Engineer: The site on this STAS/SEC14 domain-containing protein from Cytophagales mixes greasy side chains, charged groups and exposed loop backbone. How can a 71-residue minibinder cover the grease while satisfying the polar groups?

Target: MEQVFRNDYLKIEVDQQSSIFYWEWSKETYRMSEEDFLSYSNKILGFVLQYSCKYGVENAIDFRFIISPDIQKMIAQQVIEKGRGRFKRLAHVVSSDFVSKLSVEQLWKEYERYNFQEKYFSDVEEAMTWVLEEQ

Starting binder: MDYKPMIKRILEFLEEWADEYGEDDELFEILEEAYSIVEIIEESDDEDFQEKAFDYISSFEYFYFYSFLKN

Predicted starting complex, target first:
């Protein structure tokens, strides 16, 4: 993978041959302001649009920023909506405790109309394997 | 980092979600768990427990509402 961006809060990598767009949050994210989070979310979107990868992998295992309801609505409306349809598969890597509480329907979302799938994992290598299986 | 105030802040946000959208079974269950967690952390300084509790309820607050809002 090629590193596209890195600081104390966020690392972005791209594998153009496999068409994977990867981003990873760090534990330092607990220090972010809401303005920081919006800025980084828009930066991620900008790179998603630039590289046009088929697959996304988000590593949120160490994510420590607490997203208020207002900011979460803004992200959904302004960032997630604009990124919709850019990935055929998006994997979220989160804690195993959270994954263990999800039902089968919550773990794996299929959006047949958009040829898009979204799934939760507790391991990055499993997430990578899953997005590549679409090929 | 101090997880006690962070956990309490997540509880406040879960309450805001419930006030706005009402409580379905999943939101009701996570609210009950969050209240129980807050009681435990008020009487204990177990940092490992607090970190695991934070990971669990913050993931719910973010990804439950992410999925809700995306639809």
């Amino acid at each position: 993978m090629e590193q596209v961006f890195r600081n104390d809060y966020l690392k972005i990598e791209v594998d153009q041959q496999s068409s994977i767009f990867y981003w990873e949050w760090s534990k330092e994210t607990y220090r972010m302001s809401e303005e920081d989070f919006l800025s980084y979310s828009n930066k991620i979107l900008g790179f998603v649009l630039q590289y046009s990868c088929k697959y996304g992998v988000e590593n949120a295992i160490d994510f420590r920023f607490i997203i208020s309801p207002d900011i979460q609505k803004m992200i959904a409306q302004q960032v997630i909506e604009k990124g919709r349809g850019r990935f055929k598969r998006l994997a979220h890597v989160v804690s195993s405790d959270f994954v263990s509480k999800l039902s089968v329907e919550q773990l794996w979302k299929e959006y047949e109309r958009y040829n898009f799938q979204e799934k939760y994992f507790s391991d990055v290598e499993e997430a990578m394997t899953w997005v590549l299986e679409e090929q | 980092m101090d997880y006690k105030p962070m956990i309490k802040r997540i509880l406040e946000f879960l309450e805001e979600w419930a006030d706005e959208y009402g409580e379905d079974d999943e939101l009701f269950e996570i609210l009950e768990e969050a209240y129980s967690i807050v009681e435990i952390i008020e009487e204990s300084d177990d940092e490992d427990f607090q970190e695991k509790a934070f990971d669990y309820i913050s993931s719910f607050e973010y990804f439950y509402f992410y999925s809700f809002l995306k639809n």

Analyst: Every structure and binding outcome here is computed, not measured. The binder starts with helix 1 against the target loop from Arg64 to Pro69, while helix 3 reaches from target Arg64 to Phe98 and Glu118.

Engineer: What do M1E at the N-terminus, E33R in helix 2 and E61N in helix 3 do?

Analyst: Predicted binding is greatly reduced. Binder Asn61 hydrogen-bonds to the target's Ile67 backbone, but Glu1 gives up methionine's packing against target Tyr30 and Arg64. The pose shifts, breaking salt bridges to target Lys27 and Glu118.

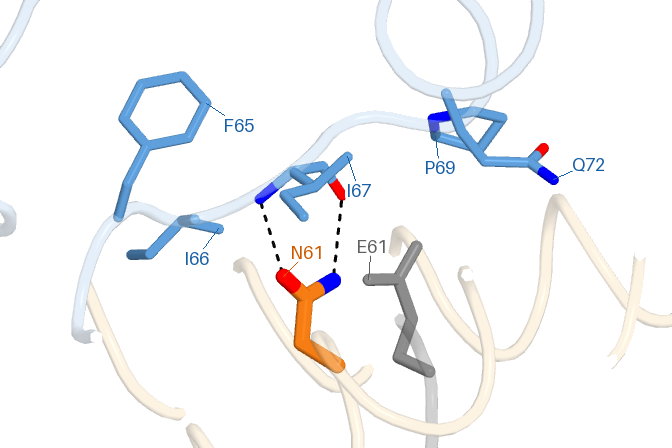
E61N near target Ile66, Ile67 and Gln72, with the old side chain gray, the new one orange and target residues blue. Dashes in these pictures mark polar contacts in a single prediction; the discussion ignores those that don't recur across predictions.

Engineer: And E26Q in helix 2 with S59Y in helix 3?

Analyst: This mutant is expected to be a much weaker binder, with no reliable placement. Binder Glu26 originally hydrogen-bonds to target Gln106, and Ser59 rests against target Phe98, where tyrosine may be too bulky.

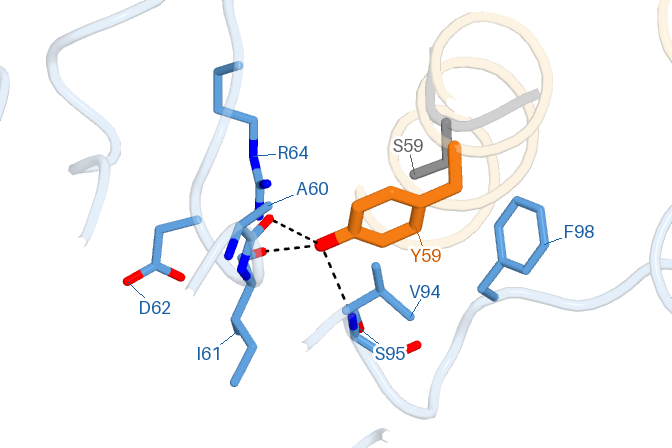
S59Y near target Val94, Ser95 and Phe98.

Engineer: What about E26I, with S58H and F68Y in helix 3?

Analyst: Predicted binding is improved, making this the working design. Binder Ile26 trades the hydrogen bond for nonpolar contact with target Leu107. Unlike serine, His58 engages the target loop, hydrogen-bonding to its Phe65 backbone. Either could help; binder position 68 makes no steady contact.

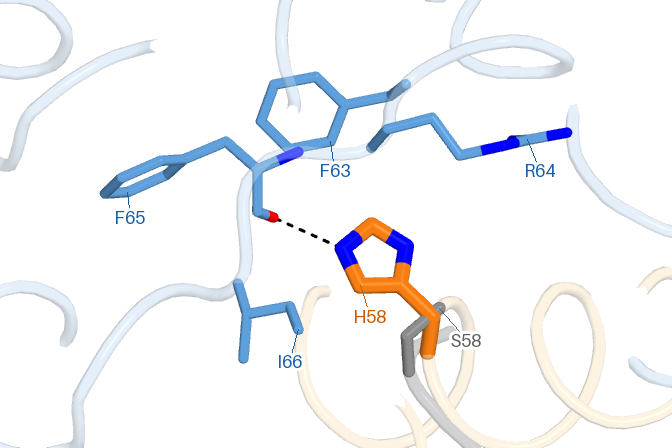
S58H beside target Phe63, Phe65 and Ile66.

Engineer: Suppose we take I30V in helix 2, with Y56F and K70M in helix 3?

Analyst: They are predicted to destabilize the complex severely, leaving its geometry uncertain. Methionine cannot keep binder Lys70's salt bridge to target Glu118, a plausible cost. Binder Tyr56, against target Asp97 and Phe98, also loses its hydroxyl.

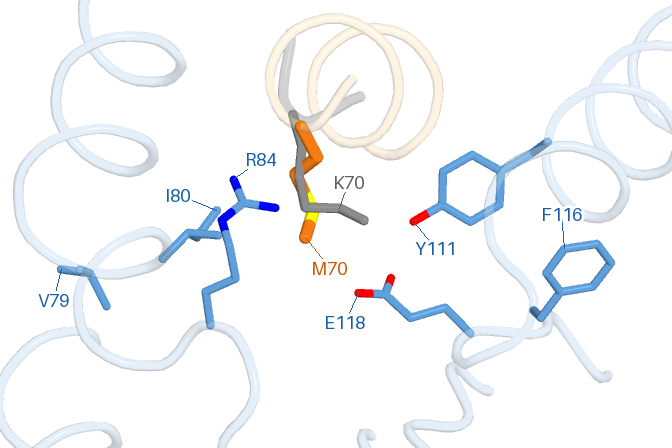
K70M near target Ile80, Arg84 and Glu118.

Engineer: How do I10Y and F13Q in helix 1 fare with F60L in helix 3?

Analyst: Predicted binding is sharply reduced, and no trustworthy pose emerges. All replace hydrophobic contacts: binder Ile10 on target Ile66, Phe13 along the target's Ile66 to Pro69, and Phe60 on target Phe98. Their separate costs are unknown.

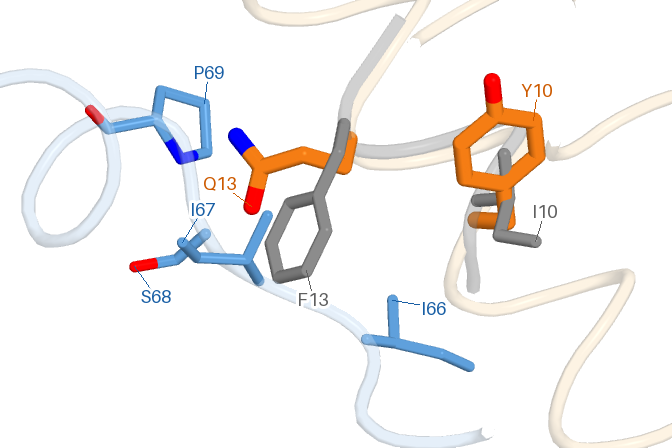
F13Q and I10Y, laid onto the earlier design's pose, beside target Ile66 through Pro69.

Engineer: What of E29R and I30R in helix 2, plus F54Y?

Analyst: A far weaker binder is expected, without a dependable pose. The arginines may repel target Lys101, previously paired with binder Glu29. Helix 3's Phe54 also gains a hydroxyl where it meets target Arg64 and Ile66.

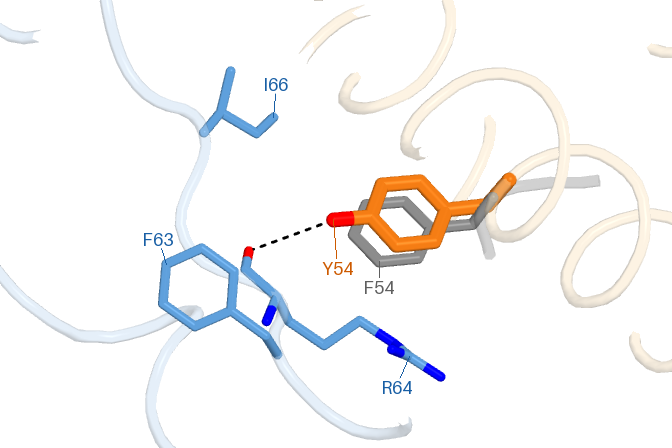
F54Y beside target Phe63, Arg64 and Ile66.

Engineer: And the helix 3 neighbors E61H and Y62F?

Analyst: Predicted binding is essentially unchanged, so neither is kept. Binder His61 gains a hydrogen bond to the target's Ile67 backbone, while Phe62 loses tyrosine's bond to target Glu58. These may cancel.

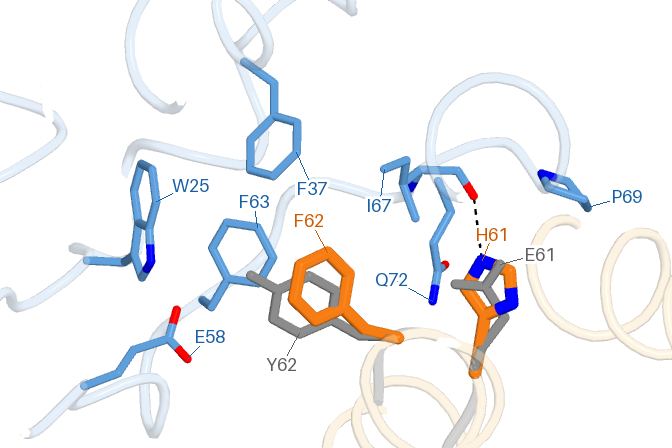
Y62F and E61H near target Glu58, Phe63 and Ile67.

Engineer: What happens with M6F and R9Y in helix 1, plus C-terminal N71S?

Analyst: The mutant is predicted to destabilize the complex greatly, and its placement is unclear. Binder Met6 and Arg9 both lie against target Ile66, where rigid rings may fit worse than flexible chains.

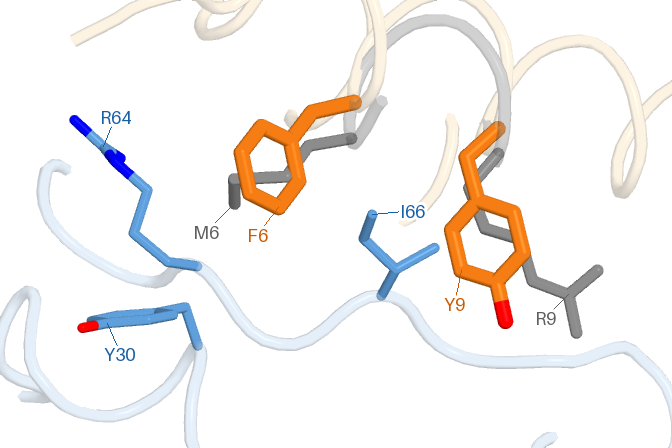
M6F and R9Y near target Tyr30, Arg64 and Ile66.

Engineer: How about F60N with Y62F?

Analyst: Predicted binding is heavily reduced, with no settled pose. Y62F is tolerated alongside E61H, so suspicion falls on binder Asn60, a polar substitute for the ring against target Phe98.

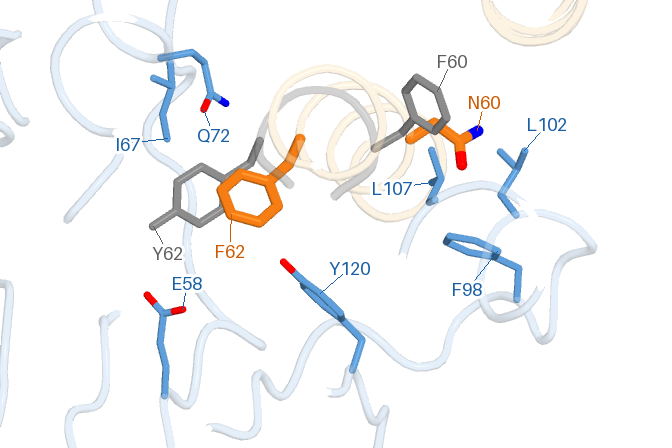
Y62F and F60N near target Glu58, Ile67 and Phe98.

Engineer: And F13Y with D25P in helix 2?

Analyst: Predicted binding stays about level, and the working design stands. Binder Tyr13 covers the same target loop residues as phenylalanine, and position 25 has no steady contact either way.

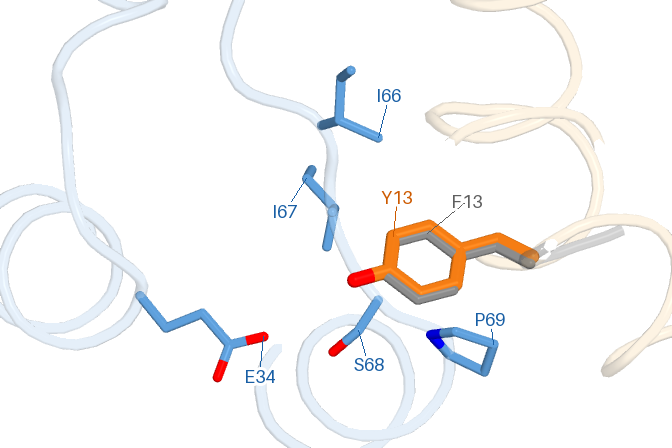
F13Y along target Ile66 through Pro69.

Engineer: What does E29F do with E61H?

Analyst: This is expected to be a stronger binder and becomes the working design. Binder Phe29 lies against target Lys101 and Glu105, sacrificing a salt bridge but removing likely repulsion from Glu105. His61 again bonds to the target's Ile67 backbone, now with binder Tyr62 retained. Both may contribute.

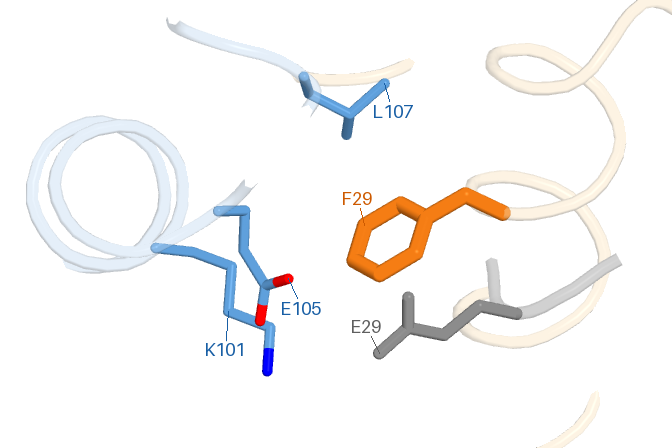
E29F beside target Lys101, Glu105 and Leu107.

Engineer: What about F13N with E33Y?

Analyst: Predicted binding is greatly reduced. Binder Asn13 hydrogen-bonds to the target's Ile67 backbone but loses the ring's contact with target Ile66 and Ser68, probably a poor exchange. Binder Tyr33 finds no steady partner.

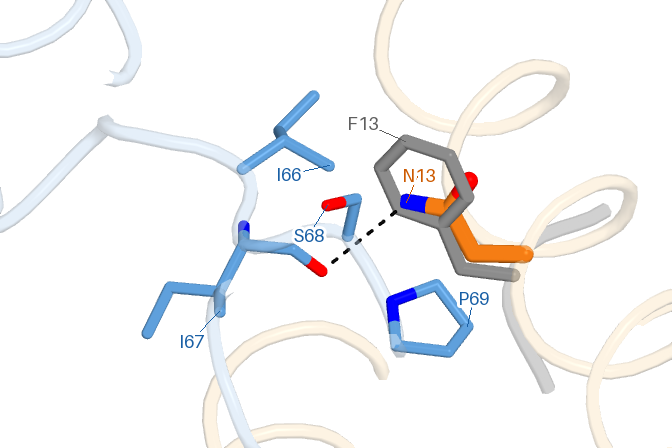
F13N beside target Ile66 through Pro69.

Engineer: And I26V, with E51W and F65W in helix 3?

Analyst: Together they are predicted to destabilize the complex substantially. Binder Val26 still touches target Leu107, but Trp51 forfeits salt bridges to target Lys27 and Arg64, and binder Asp55 loses its bridge too. Binder Trp65, though larger, no longer contacts target Ser68 and Pro69.

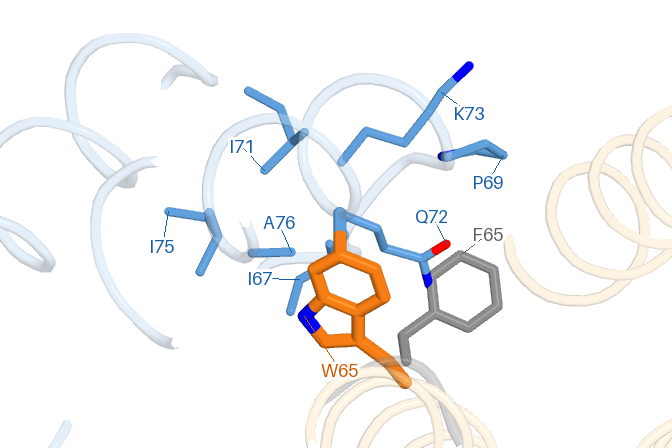
F65W near target Ile67, Pro69 and Gln72.

Engineer: How does Y66T in helix 3 fare with N71Q?

Analyst: Predicted binding is improved, and both mutations join the working design. The longer binder Gln71 reaches target Tyr114. Thr66 only grazes the target, giving up tyrosine's packing on target Ile80 and His92, while binder Tyr62 regains contact with target Ile67. Less bulk may let the helix settle, but neither mutation is isolated.

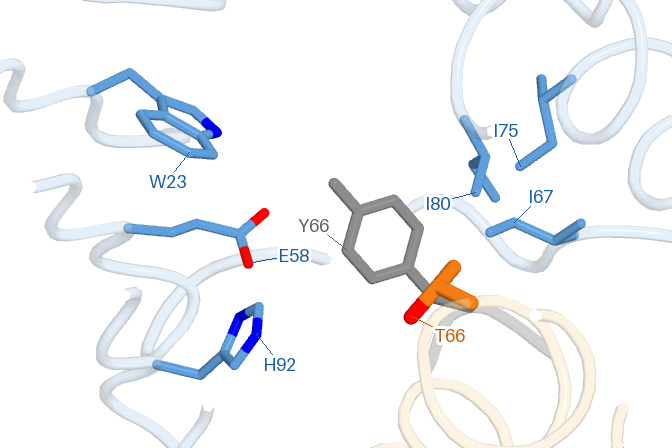
Y66T near target Ile75, Ile80 and His92.

Engineer: What of D55S in helix 3 with F65I?

Analyst: The mutant is expected to be a weaker binder. Binder Ser55 cannot keep the salt bridge to target Arg64, and Ile65 holds target Gln72 but loses the ring's spread across target Ile67 to Pro69.

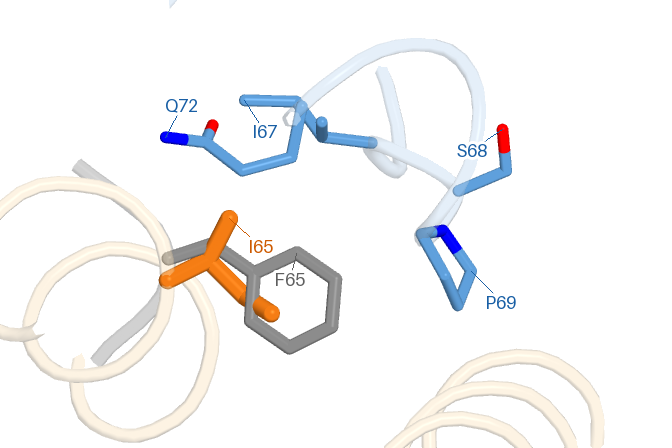
F65I beside target Ile67, Pro69 and Gln72.

Engineer: And F13Y, I30L and Y62F together?

Analyst: Predicted binding is reduced. Binder Tyr13 keeps its contacts and Leu30 makes no steady ones. Binder Phe62 loses the hydrogen bond to target Glu58 and contact with target Ile67, the likeliest cost, this time with no new bond from position 61 to offset it.

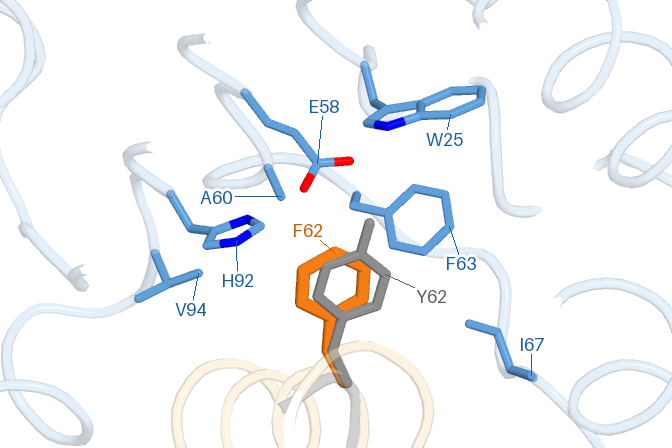
Y62F near target Glu58, Phe63 and Ile67.

Engineer: What do F29E and Q71D do?

Analyst: They are predicted to destabilize the complex. Binder Glu29 puts negative charge back beside target Glu105, and Asp71 loses target Tyr114. New salt bridges to target Lys73 and Lys101 apparently fail to compensate.

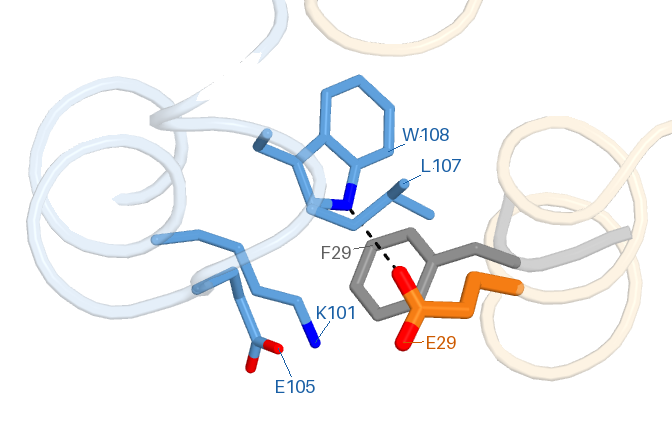
F29E near target Lys101 and Glu105.

Engineer: Which design comes out best?

Analyst: The one carrying E26I, E29F, S58H, E61H, Y66T, F68Y and N71Q. It is expected to be a much stronger binder than the start, with a confidently modelled interface.

Final binder: MDYKPMIKRILEFLEEWADEYGEDDILFFILEEAYSIVEIIEESDDEDFQEKAFDYIHSFHYFYFTSYLKQ

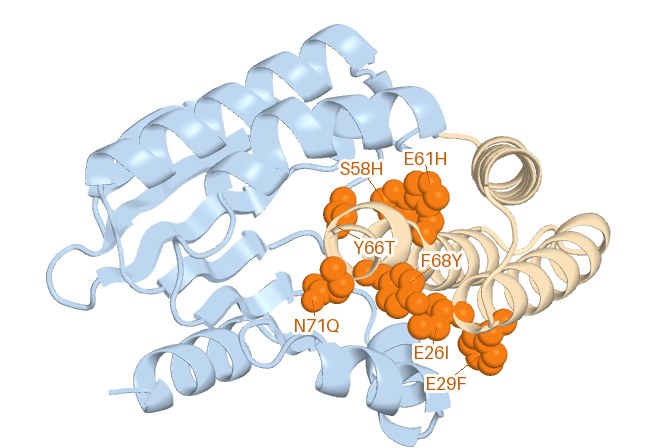
The final complex, with the target pale blue, the binder pale orange and side chains that differ from the start as orange spheres.

Engineer: So what does this target want?

Analyst: The predictions favor covering its Arg64 to Pro69 loop with binder Met6, Ile10 and rings at 13, 54 and 65, while binder His58 and His61 hydrogen-bond to that loop's backbone. They favor binder acids at 51 and 55 for target Arg64, Tyr62 for target Glu58, and Lys70 for target Glu118. Binder Tyr56, Phe60 and a small Ser59 suit target Phe98, and nonpolar side chains at 26 and 29 suit target Leu107 and the Lys101–Glu105 pair. Binder Thr66 with Gln71 is also favored.

Since the mutations come in groups, individual preferences are inferences. The predictions argue against polar replacements for binder Phe13 or Phe60, tryptophan or isoleucine at binder position 65, charge at binder position 29, and losing the salt bridges to target Arg64 and Glu118.